A tyrosine flanked by glycine and alanine near the end of a helix is the most distinctive residue of this site on ArgJ, the bifunctional arginine biosynthesis protein. The small residues around it leave the ring prominent and the neighboring backbone open to contact. The binder is a 63-residue helical minibinder. Structures and binding outcomes alike were computed, not measured, so whether any of these designs really binds is unknown.

Target sequence: MEYACRQMAQAIARDAEGSSKLITIAVRGAATEAEARQVGIAVANSSLVKTAAFGNDPNWGRILCAMGYAGVDFDPERARVSLCGTDIYGNGAGLDFDGDKLSAAMQAEKMAIDIDLAMGAATAEIFTCDLTYEYVRLNAEYTT

Starting binder: SSYNFEKYSPKLQEFFRRVLLEQARKVYEEGEFLSREDLEKVEGMPVERILDYFQRKFEEALA

Predicted starting complex, target first:
Amino acid sequence: MEYACRQMAQAIARDAEGSSKLITIAVRGAATEAEARQVGIAVANSSLVKTAAFGNDPNWGRILCAMGYAGVDFDPERARVSLCGTDIYGNGAGLDFDGDKLSAAMQAEKMAIDIDLAMGAATAEIFTCDLTYEYVRLNAEYTT
Amino acid sequence: SSYNFEKYSPKLQEFFRRVLLEQARKVYEEGEFLSREDLEKVEGMPVERILDYFQRKFEEALA
Repeated sequence: MEYACRQMAQAIARDAEGSSKLITIAVRGAATEAEARQVGIAVANSSLVKTAAFGNDPNWGRILCAMGYAGVDFDPERARVSLCGTDIYGNGAGLDFDGDKLSAAMQAEKMAIDIDLAMGAATAEIFTCDLTYEYVRLNAEYTT
Repeated sequence: SSYNFEKYSPKLQEFFRRVLLEQARKVYEEGEFLSREDLEKVEGMPVERILDYFQRKFEEALA
């Protein structure tokens, strides 16, 4: 169970912030499951990503910066990032998307970050919350 | 460190240098958590140190 994430959600409610936000980080296209997990954990650990999520800021740059901690040598021209079902990074650059519409979508109770490394078939899924330095890790171990 | 940035390909290192500097400038220009002094330090840093510095300054601003 995502105990630490739930505790953060309760703290947000006490502070008169809206509901807390569960962040799902799905990594696919990794060469190995270990690399998929390392990318997902690096993004989950990023305070820059968490506060962009809290502020409903569709900031692909902060996600890519966080990926720099993973130690996975991906090709930035092949990697893709989607946020709440909208592609925000691809072909080596930020993509053209409706920022106001995506920001509104990010206000939901859950938000999804999807990363394709385009290096293989391995995947991982990590959960975190938008208002703390701690994260709740739920690893779905998949081997393909 | 906990990551080995210098082992990334030159292509990925250059990409991260560009992205990190763009984000630092935006954070400074928007008045978030970097001062002008911080931006000047970041612009003079090796890439492998920029990301950690950026994260630490952000965390200090939350304290």

The tyrosine is the target's Tyr69. Beside it, a helix offers Gly61, Leu64, Cys65 and Gly68, and a loop carries Phe74 and Pro76 among the acids Asp73, Asp75 and Glu77. Leu48 and Thr51 lie on another target helix. In the starting model, binder helix 1 laid Leu12, Phe15, Phe16, Val19 and Leu20 along the greasy surface, while Lys11 faced the acids. Binder helix 3 covered Tyr69 and the Leu48 helix.

## Trial 1: Phe16 to Tyr, Phe58 to Leu

Binding of this binder to the target, given Phe16 to Tyr and Phe58 to Leu, was predicted to rise. Phe16, in helix 1, had packed against the target's Gly68 and Phe74. Tyr16 kept both, added Leu64 and Cys65, and its side chain hydrogen-bonded to the backbone of Leu64 and Gly68. In helix 3, Leu58 held Ser47 and Thr51 and gained Leu48. A plausible reason is that the new hydroxyl found polar partners while the ring stayed buried, though the swaps were not separated. Both were carried forward.

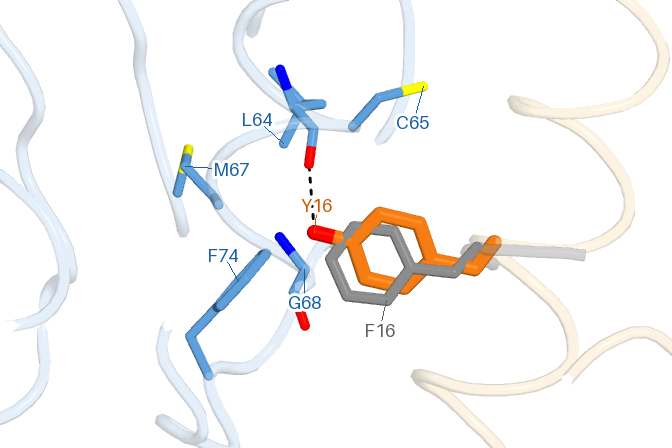
Phe16 to Tyr, with the old side chain in gray, the new one in orange and target residues Leu64, Cys65, Met67, Gly68 and Phe74 in blue. Throughout, dashed lines are the polar contacts of just the one model drawn; the discussion ignores those that don't recur across predictions.

## Trial 2: Phe33 to Asp, Asp52 to Leu

Against the target, the form with Phe33 to Asp and Asp52 to Leu was predicted to perform far worse than the running best. Phe33, in a loop, had rested on the target's Leu48; Asp52, in helix 3, had packed against Tyr69 and hydrogen-bonded to it. The model found no reliable placement for the variant, so its new contacts cannot be read. Putting a charge opposite greasy Leu48 and removing a polar partner from Tyr69 both probably hurt. The running best stood.

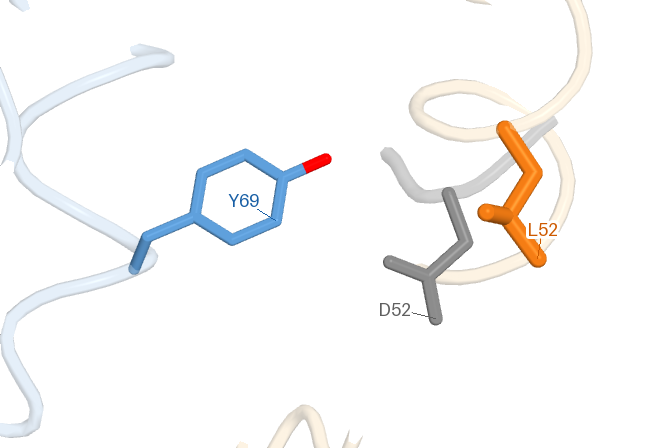
Asp52 to Leu, shown beside the target's Tyr69.

## Trial 3: Phe15 to Met, Tyr16 to Ile

The interface with the target after Phe15 to Met and Tyr16 to Ile was predicted to be much less stable. Phe15, in helix 1, had packed on Leu64, Pro76 and Tyr89; Met15 swapped Tyr89 for Phe74. Ile16 lost the hydrogen bonds to the target's backbone and kept only Gly68, adding Tyr69. Elsewhere, Leu51 let go of Cys65 and Gly68. Losing two aromatic rings from the center of the helix may be what cost most. Neither swap was kept.

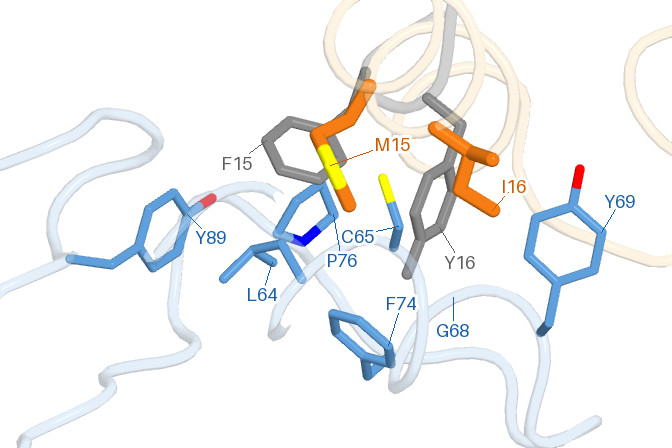
Phe15 to Met and Tyr16 to Ile, among target residues Leu64, Cys65, Gly68, Tyr69, Phe74, Pro76 and Tyr89.

## Trial 4: Phe15 to Leu, Leu62 to Tyr

If Phe15 to Leu and Leu62 to Tyr were tested together, the design would be expected to come out behind the running best. Leu15 still touched the target's Pro76 and Tyr89 but lost Leu64. Near the end of helix 3, Tyr62 held Thr51 but gave up Leu131. Lys11 also lost its salt bridge with Asp75. The smaller, non-aromatic side chain at position 15 probably filled its pocket less well, but the swap at 62 may share the blame. The running best was unchanged.

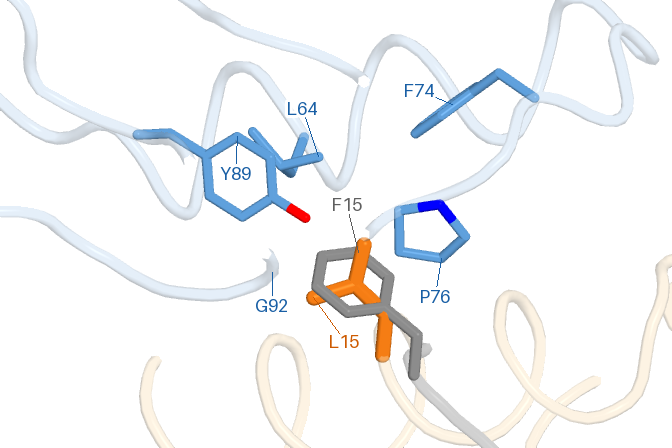
Phe15 to Leu, with target residues Leu64, Phe74, Pro76, Tyr89 and Gly92.

## Trial 5: Glu22 to Met, Gln23 to Asn

In the modelled complex with the target, the variant with Glu22 to Met and Gln23 to Asn bound far less favorably than the running best. Glu22, on helix 1, had only grazed the target's Trp60, and Met22 packed against it properly. Gln23, next door, had hydrogen-bonded to Asn59 and packed on Gly61; Asn23 made only faint contact there. The shorter amide probably reached less well, and the added contact with Trp60 did not make up for it. The running best stayed in place.

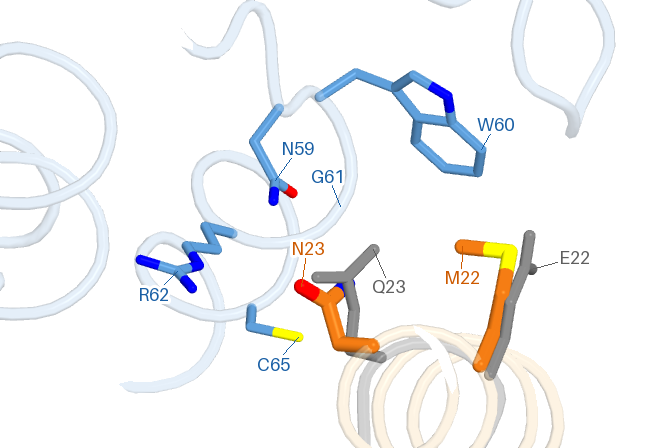
Glu22 to Met and Gln23 to Asn, near target residues Asn59, Trp60, Gly61, Arg62 and Cys65.

## Trial 6: Tyr16 to Arg, Phe33 to Lys

With Tyr16 to Arg and Phe33 to Lys engineered in, the target was predicted to find the binder a much looser partner. Tyr16 had sat among the target's Leu64, Cys65, Gly68 and Phe74, and Phe33 on Leu48. No trustworthy pose emerged for the variant. Both swaps set a positive charge against a largely nonpolar surface, which likely carries a cost that nothing nearby repays. Neither was retained.

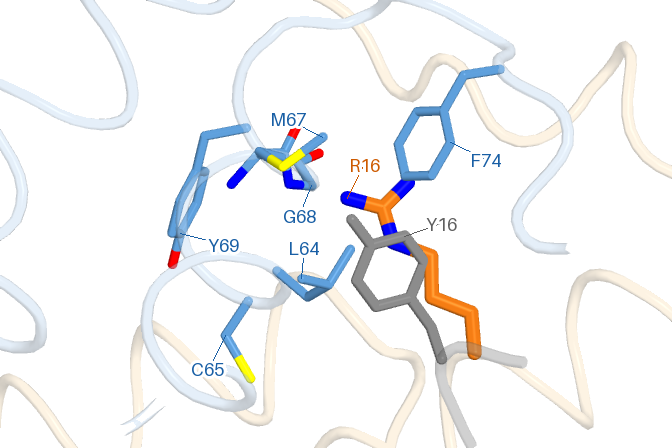
Tyr16 to Arg, laid onto the earlier design's pose, with target residues Leu64, Cys65, Met67, Gly68, Tyr69 and Phe74.

## Trial 7: Ser9 to Thr, Leu12 to Phe

Binding of this binder to the target, given Ser9 to Thr and Leu12 to Phe, was predicted to drop sharply. Ser9, in the loop before helix 1, had hydrogen-bonded to the target's Asp73 through both backbone and side chain; Thr9 merely packed against it. Phe12 left Asp73 but reached Leu64, Cys65 and Gly68 while keeping Phe74 and Pro76. The binder took up a different pose, so more greasy contact did not mean a better fit. The larger ring may have forced the move. The running best held.

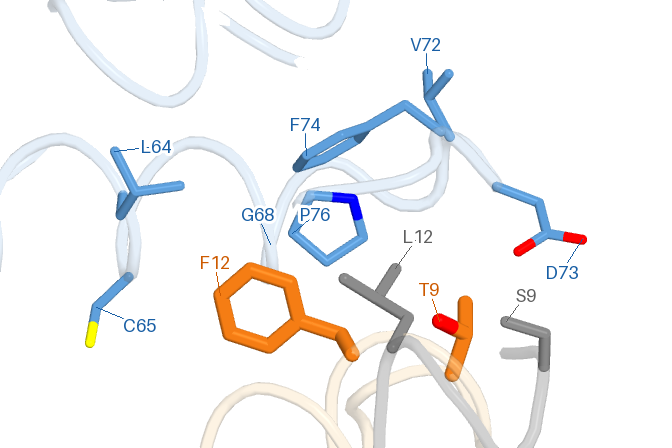
Ser9 to Thr and Leu12 to Phe, with target residues Leu64, Cys65, Gly68, Val72, Asp73, Phe74 and Pro76.

## Trial 8: Val19 to Tyr, Leu62 to His

Against the target, the form with Val19 to Tyr and Leu62 to His was predicted to perform far worse than the running best. Val19, in helix 1, had packed on the target's Gly61, and Leu62 on Thr51 and Leu131. The variant could not be placed with confidence. A small side chain suits a close approach to glycine, so the bulk of Tyr19 is a likely problem, but His62 was not tested apart from it. Both were dropped.

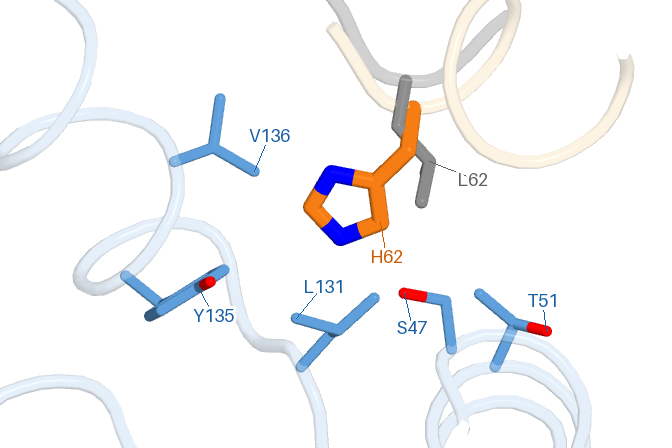
Leu62 to His, laid onto the earlier design's pose, with target residues Ser47, Thr51, Leu131, Tyr135 and Val136.

## Trial 9: Ser9 to Lys, Leu62 to Phe

The interface with the target after Ser9 to Lys and Leu62 to Phe was predicted to be much less stable. Ser9 had its paired hydrogen bonds to Asp73 to lose, and Leu62 its packing on Thr51 and Leu131. Again no dependable pose was found. Lysine's charge should attract Asp73, so charge alone does not explain the result; the longer side chain may simply not have fitted where serine did. The running best remained.

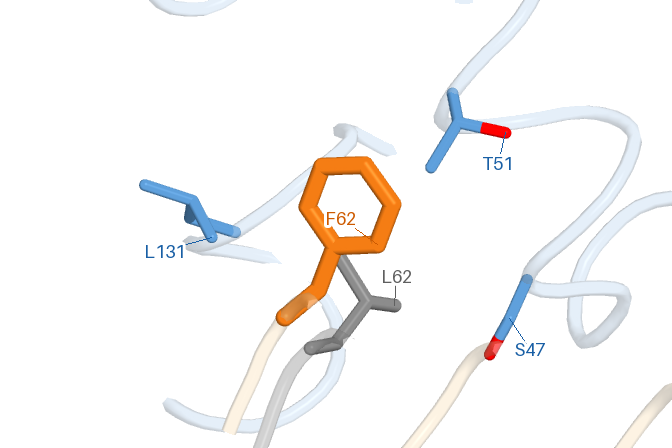
Leu62 to Phe, near target residues Ser47, Thr51 and Leu131.

## Trial 10: Ser1 to Leu, Gln23 to His

If Ser1 to Leu and Gln23 to His were tested together, the design would be expected to come out far behind the running best. Ser1, at the loose start of the chain, had no steady contact, and Leu1 only brushed the target's Tyr69. His23 kept both the hydrogen bond to Asn59 and the packing on Gly61. The contacts therefore do not explain the size of the loss. The running best carried on.

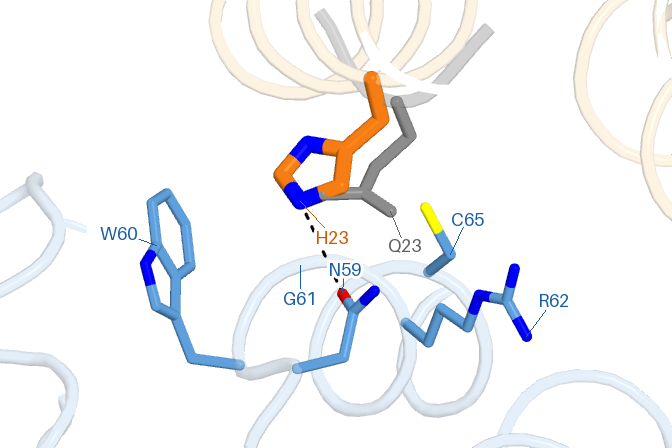
Gln23 to His, among target residues Asn59, Trp60, Gly61, Arg62 and Cys65.

## Trial 11: Lys11 to Arg, Gln23 to Ser

In the modelled complex with the target, the variant with Lys11 to Arg and Gln23 to Ser bound far less favorably than the running best. Lys11, early in helix 1, had bridged to Asp75 and packed on Pro76 and Glu77; Arg11 bridged to Glu77 instead. Ser23 kept the contacts with Asn59 and Gly61. The pose shifted, and Tyr8 lost Gly71 and Asp73. Arginine kept the charge but not the size of lysine, which may have disturbed the fit. The running best was untouched.

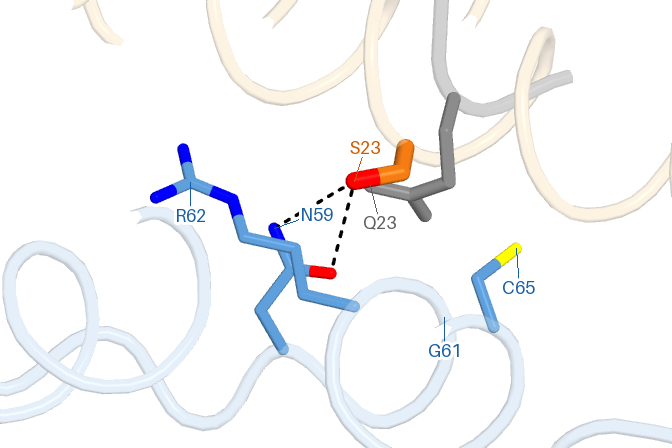
Gln23 to Ser, with target residues Asn59, Gly61, Arg62 and Cys65.

## Trial 12: Leu12 to Tyr, Lys26 to Tyr

With Leu12 to Tyr and Lys26 to Tyr engineered in, the target was predicted to find the binder a much looser partner. Leu12 had packed on the target's Asp73, Phe74 and Pro76, and Lys26, farther along helix 1, had formed a salt bridge with Asp57. The variant had no reliable pose. Tyr26 carries no charge to answer Asp57, and Tyr12 is bulkier than leucine; either could have contributed. Neither went forward.

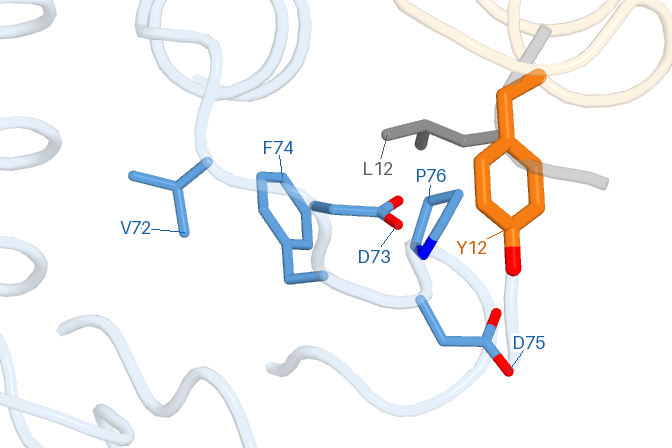
Leu12 to Tyr, with target residues Val72, Asp73, Phe74, Asp75 and Pro76.

## Trial 13: Arg18 to Gln, Glu32 to Asp

Binding of this binder to the target, given Arg18 to Gln and Glu32 to Asp, was predicted to drop. Arg18, in helix 1, had hydrogen-bonded to the backbone of the target's Gly92, and Glu32, in a loop, had bridged to Arg62. Neither replacement kept a steady contact. The pose shifted too, costing Ser9 its bonds to Asp73 and Lys11 its bridge to Asp75. Asp32 has the right charge but is shorter, perhaps too short to reach. The running best persisted.

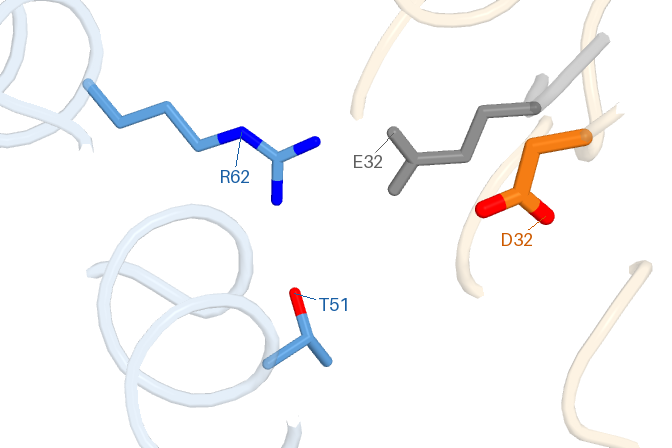
Glu32 to Asp, near target residues Thr51 and Arg62.

## Trial 14: Tyr8 to His, Leu58 to Ala

Against the target, the form with Tyr8 to His and Leu58 to Ala was predicted to perform worse than the running best. Tyr8, in the loop before helix 1, had hydrogen-bonded to the backbone of Gly68 and Gly71 and packed there and on Asp73; His8 kept only packing on Gly68. Ala58 held Ser47 but lost Leu48 and Thr51. Both side chains were smaller than those they replaced, which probably left surface uncovered. Both were set aside.

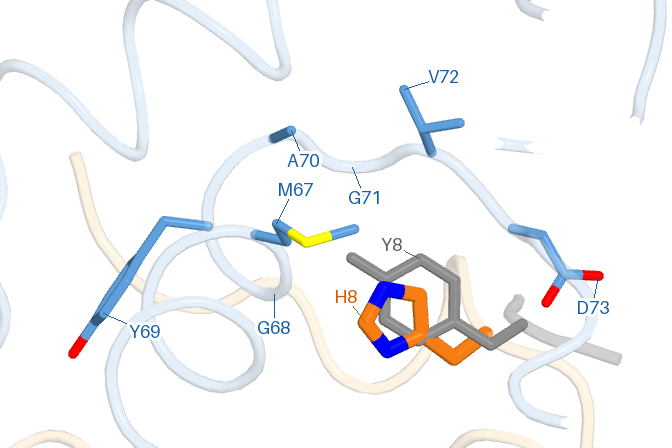
Tyr8 to His, with target residues Met67, Gly68, Tyr69, Ala70, Gly71, Val72 and Asp73.

## Trial 15: Tyr16 to Phe, Leu51 to Ala

The interface with the target after Tyr16 to Phe and Leu51 to Ala was predicted to be more stable. Phe16 gave up the hydrogen bonds to the backbone and packed on Cys65, Gly68 and Tyr69. Ala51, in helix 3, kept its backbone hydrogen bond to Tyr69 but lost Cys65 and Gly68. As the pose shifted, Val19 gained Cys65, while Gln23 lost Asn59 and Gly61, and Glu32 lost Arg62. The contacts do not clearly explain the gain. Both swaps joined the running best, returning position 16 to its original phenylalanine.

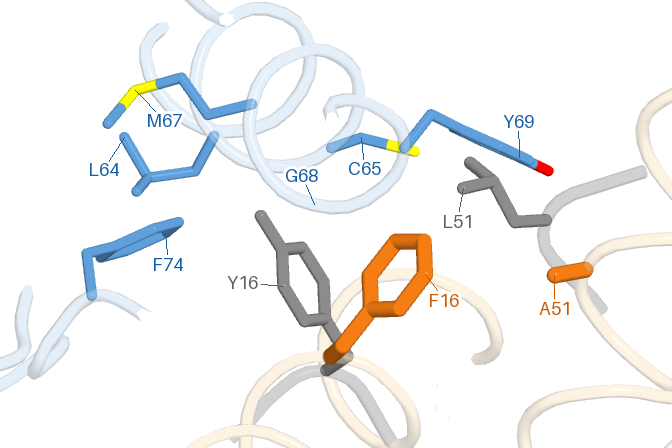
Tyr16 to Phe and Leu51 to Ala, around target residues Leu64, Cys65, Met67, Gly68, Tyr69 and Phe74.

## Trial 16: Leu20 to Tyr, Phe54 to Trp

If Leu20 to Tyr and Phe54 to Trp were tested together, the design would be expected to come out far behind the running best. Leu20, in helix 1, had packed on the target's Tyr69; Tyr20 kept that, packed on Cys65 and hydrogen-bonded to its backbone. Trp54, in helix 3, still lay on Leu48. Phe16, however, lost Cys65 and Tyr69 for Met67 and Phe74. The added bulk may have pushed neighbors out of place. The running best stood.

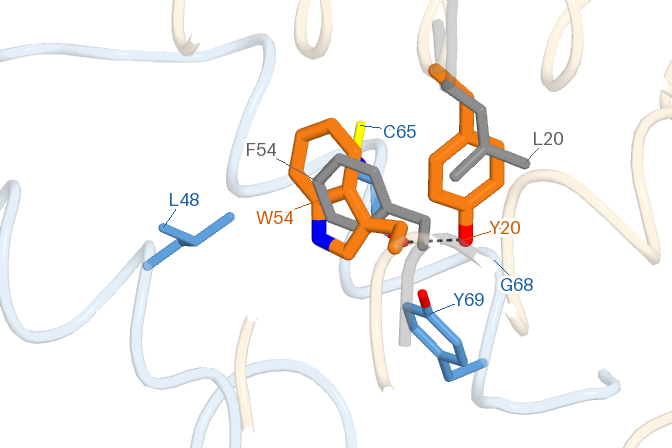
Leu20 to Tyr and Phe54 to Trp, with target residues Leu48, Cys65, Gly68 and Tyr69.

## Trial 17: Leu12 to Tyr, Glu30 to Asp

In the modelled complex with the target, the variant with Leu12 to Tyr and Glu30 to Asp bound far less favorably than the running best. Leu12 again had Asp73, Phe74 and Pro76 to lose, while Glu30, near the end of helix 1, had only grazed Arg62. No pose could be trusted. Since Glu30 contributed so little contact, the bulkier, more polar Tyr12 is the likelier cause. Neither swap was adopted.

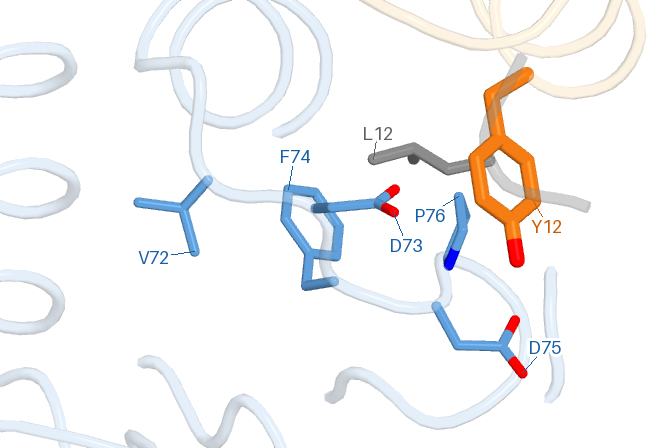
Leu12 to Tyr, beside target residues Val72, Asp73, Phe74, Asp75 and Pro76.

## Trial 18: Glu22 to Arg, Phe54 to Leu

With Glu22 to Arg and Phe54 to Leu engineered in, the target was predicted to find the binder a tighter partner. Arg22 only grazed Trp60, and Leu54 touched Leu48 more lightly than phenylalanine had. The gains lay elsewhere: in a shifted pose, Tyr3 reached Gly68, Phe16 regained Phe74 and Val19 regained Gly61. The smaller Leu54 may have let the binder settle differently, though the swaps were not separated. Both were kept.

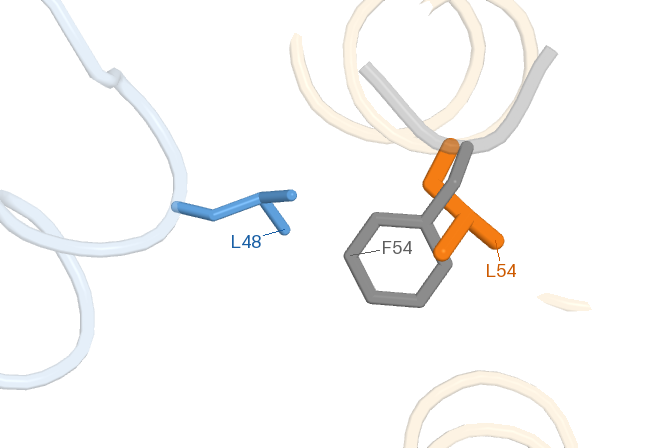
Phe54 to Leu, with the old binder laid onto the new pose beside the target's Leu48.

## The final design and what the site wants

The design from trial 18 was the overall best, predicted to bind far better than the starting one. It differs from the start by Leu51 to Ala, Phe54 to Leu, Phe58 to Leu and Glu22 to Arg.

Final binder: SSYNFEKYSPKLQEFFRRVLLRQARKVYEEGEFLSREDLEKVEGMPVERIADYLQRKLEEALA

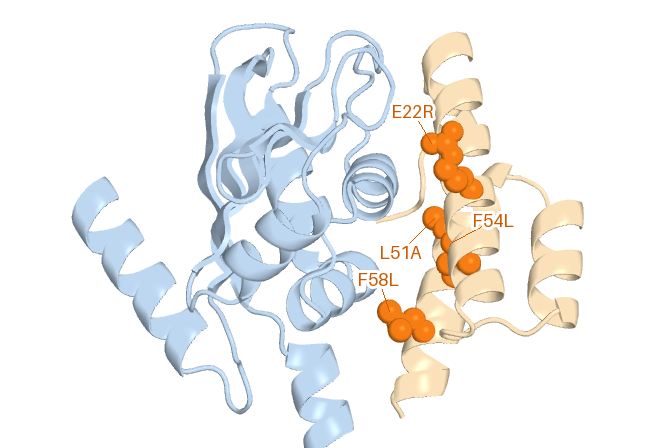
The whole final complex, with the target in pale blue, the binder in pale orange and the side chains that differ from the start as orange spheres.

The predictions favor a helix 1 that presents a fitted nonpolar face to Leu64, Cys65, Gly68, Phe74 and Pro76. Position 12 wants leucine: phenylalanine and tyrosine both fared far worse. Position 15 favors phenylalanine over methionine or leucine, and position 16 an aromatic ring, with isoleucine and arginine both poor. Valine at 19 and leucine at 20 look safer than tyrosine. These swaps all came in pairs, so each preference is provisional.

Around that face, polar groups should match their partners. The predictions favor Tyr8 over the glycine-rich backbone, Ser9 at Asp73 and Lys11 facing Asp75 and Glu77. Gln23 was best left alone, though its contacts do not fully say why, and Glu32 suits Arg62 better than the shorter aspartate seemed to.

On helix 3, moderate size appears to pay: alanine at 51 and leucine at 54 and 58 all belonged to improved designs, whereas alanine at 58 and tryptophan at 54 appeared in poorer ones. Phe33 should stay nonpolar against Leu48, and Leu62 was not improved by any ring tried. What to avoid, above all, is charge on the greasy surface and extra bulk where the helices already fit closely. More contacts alone did not promise a better predicted binder.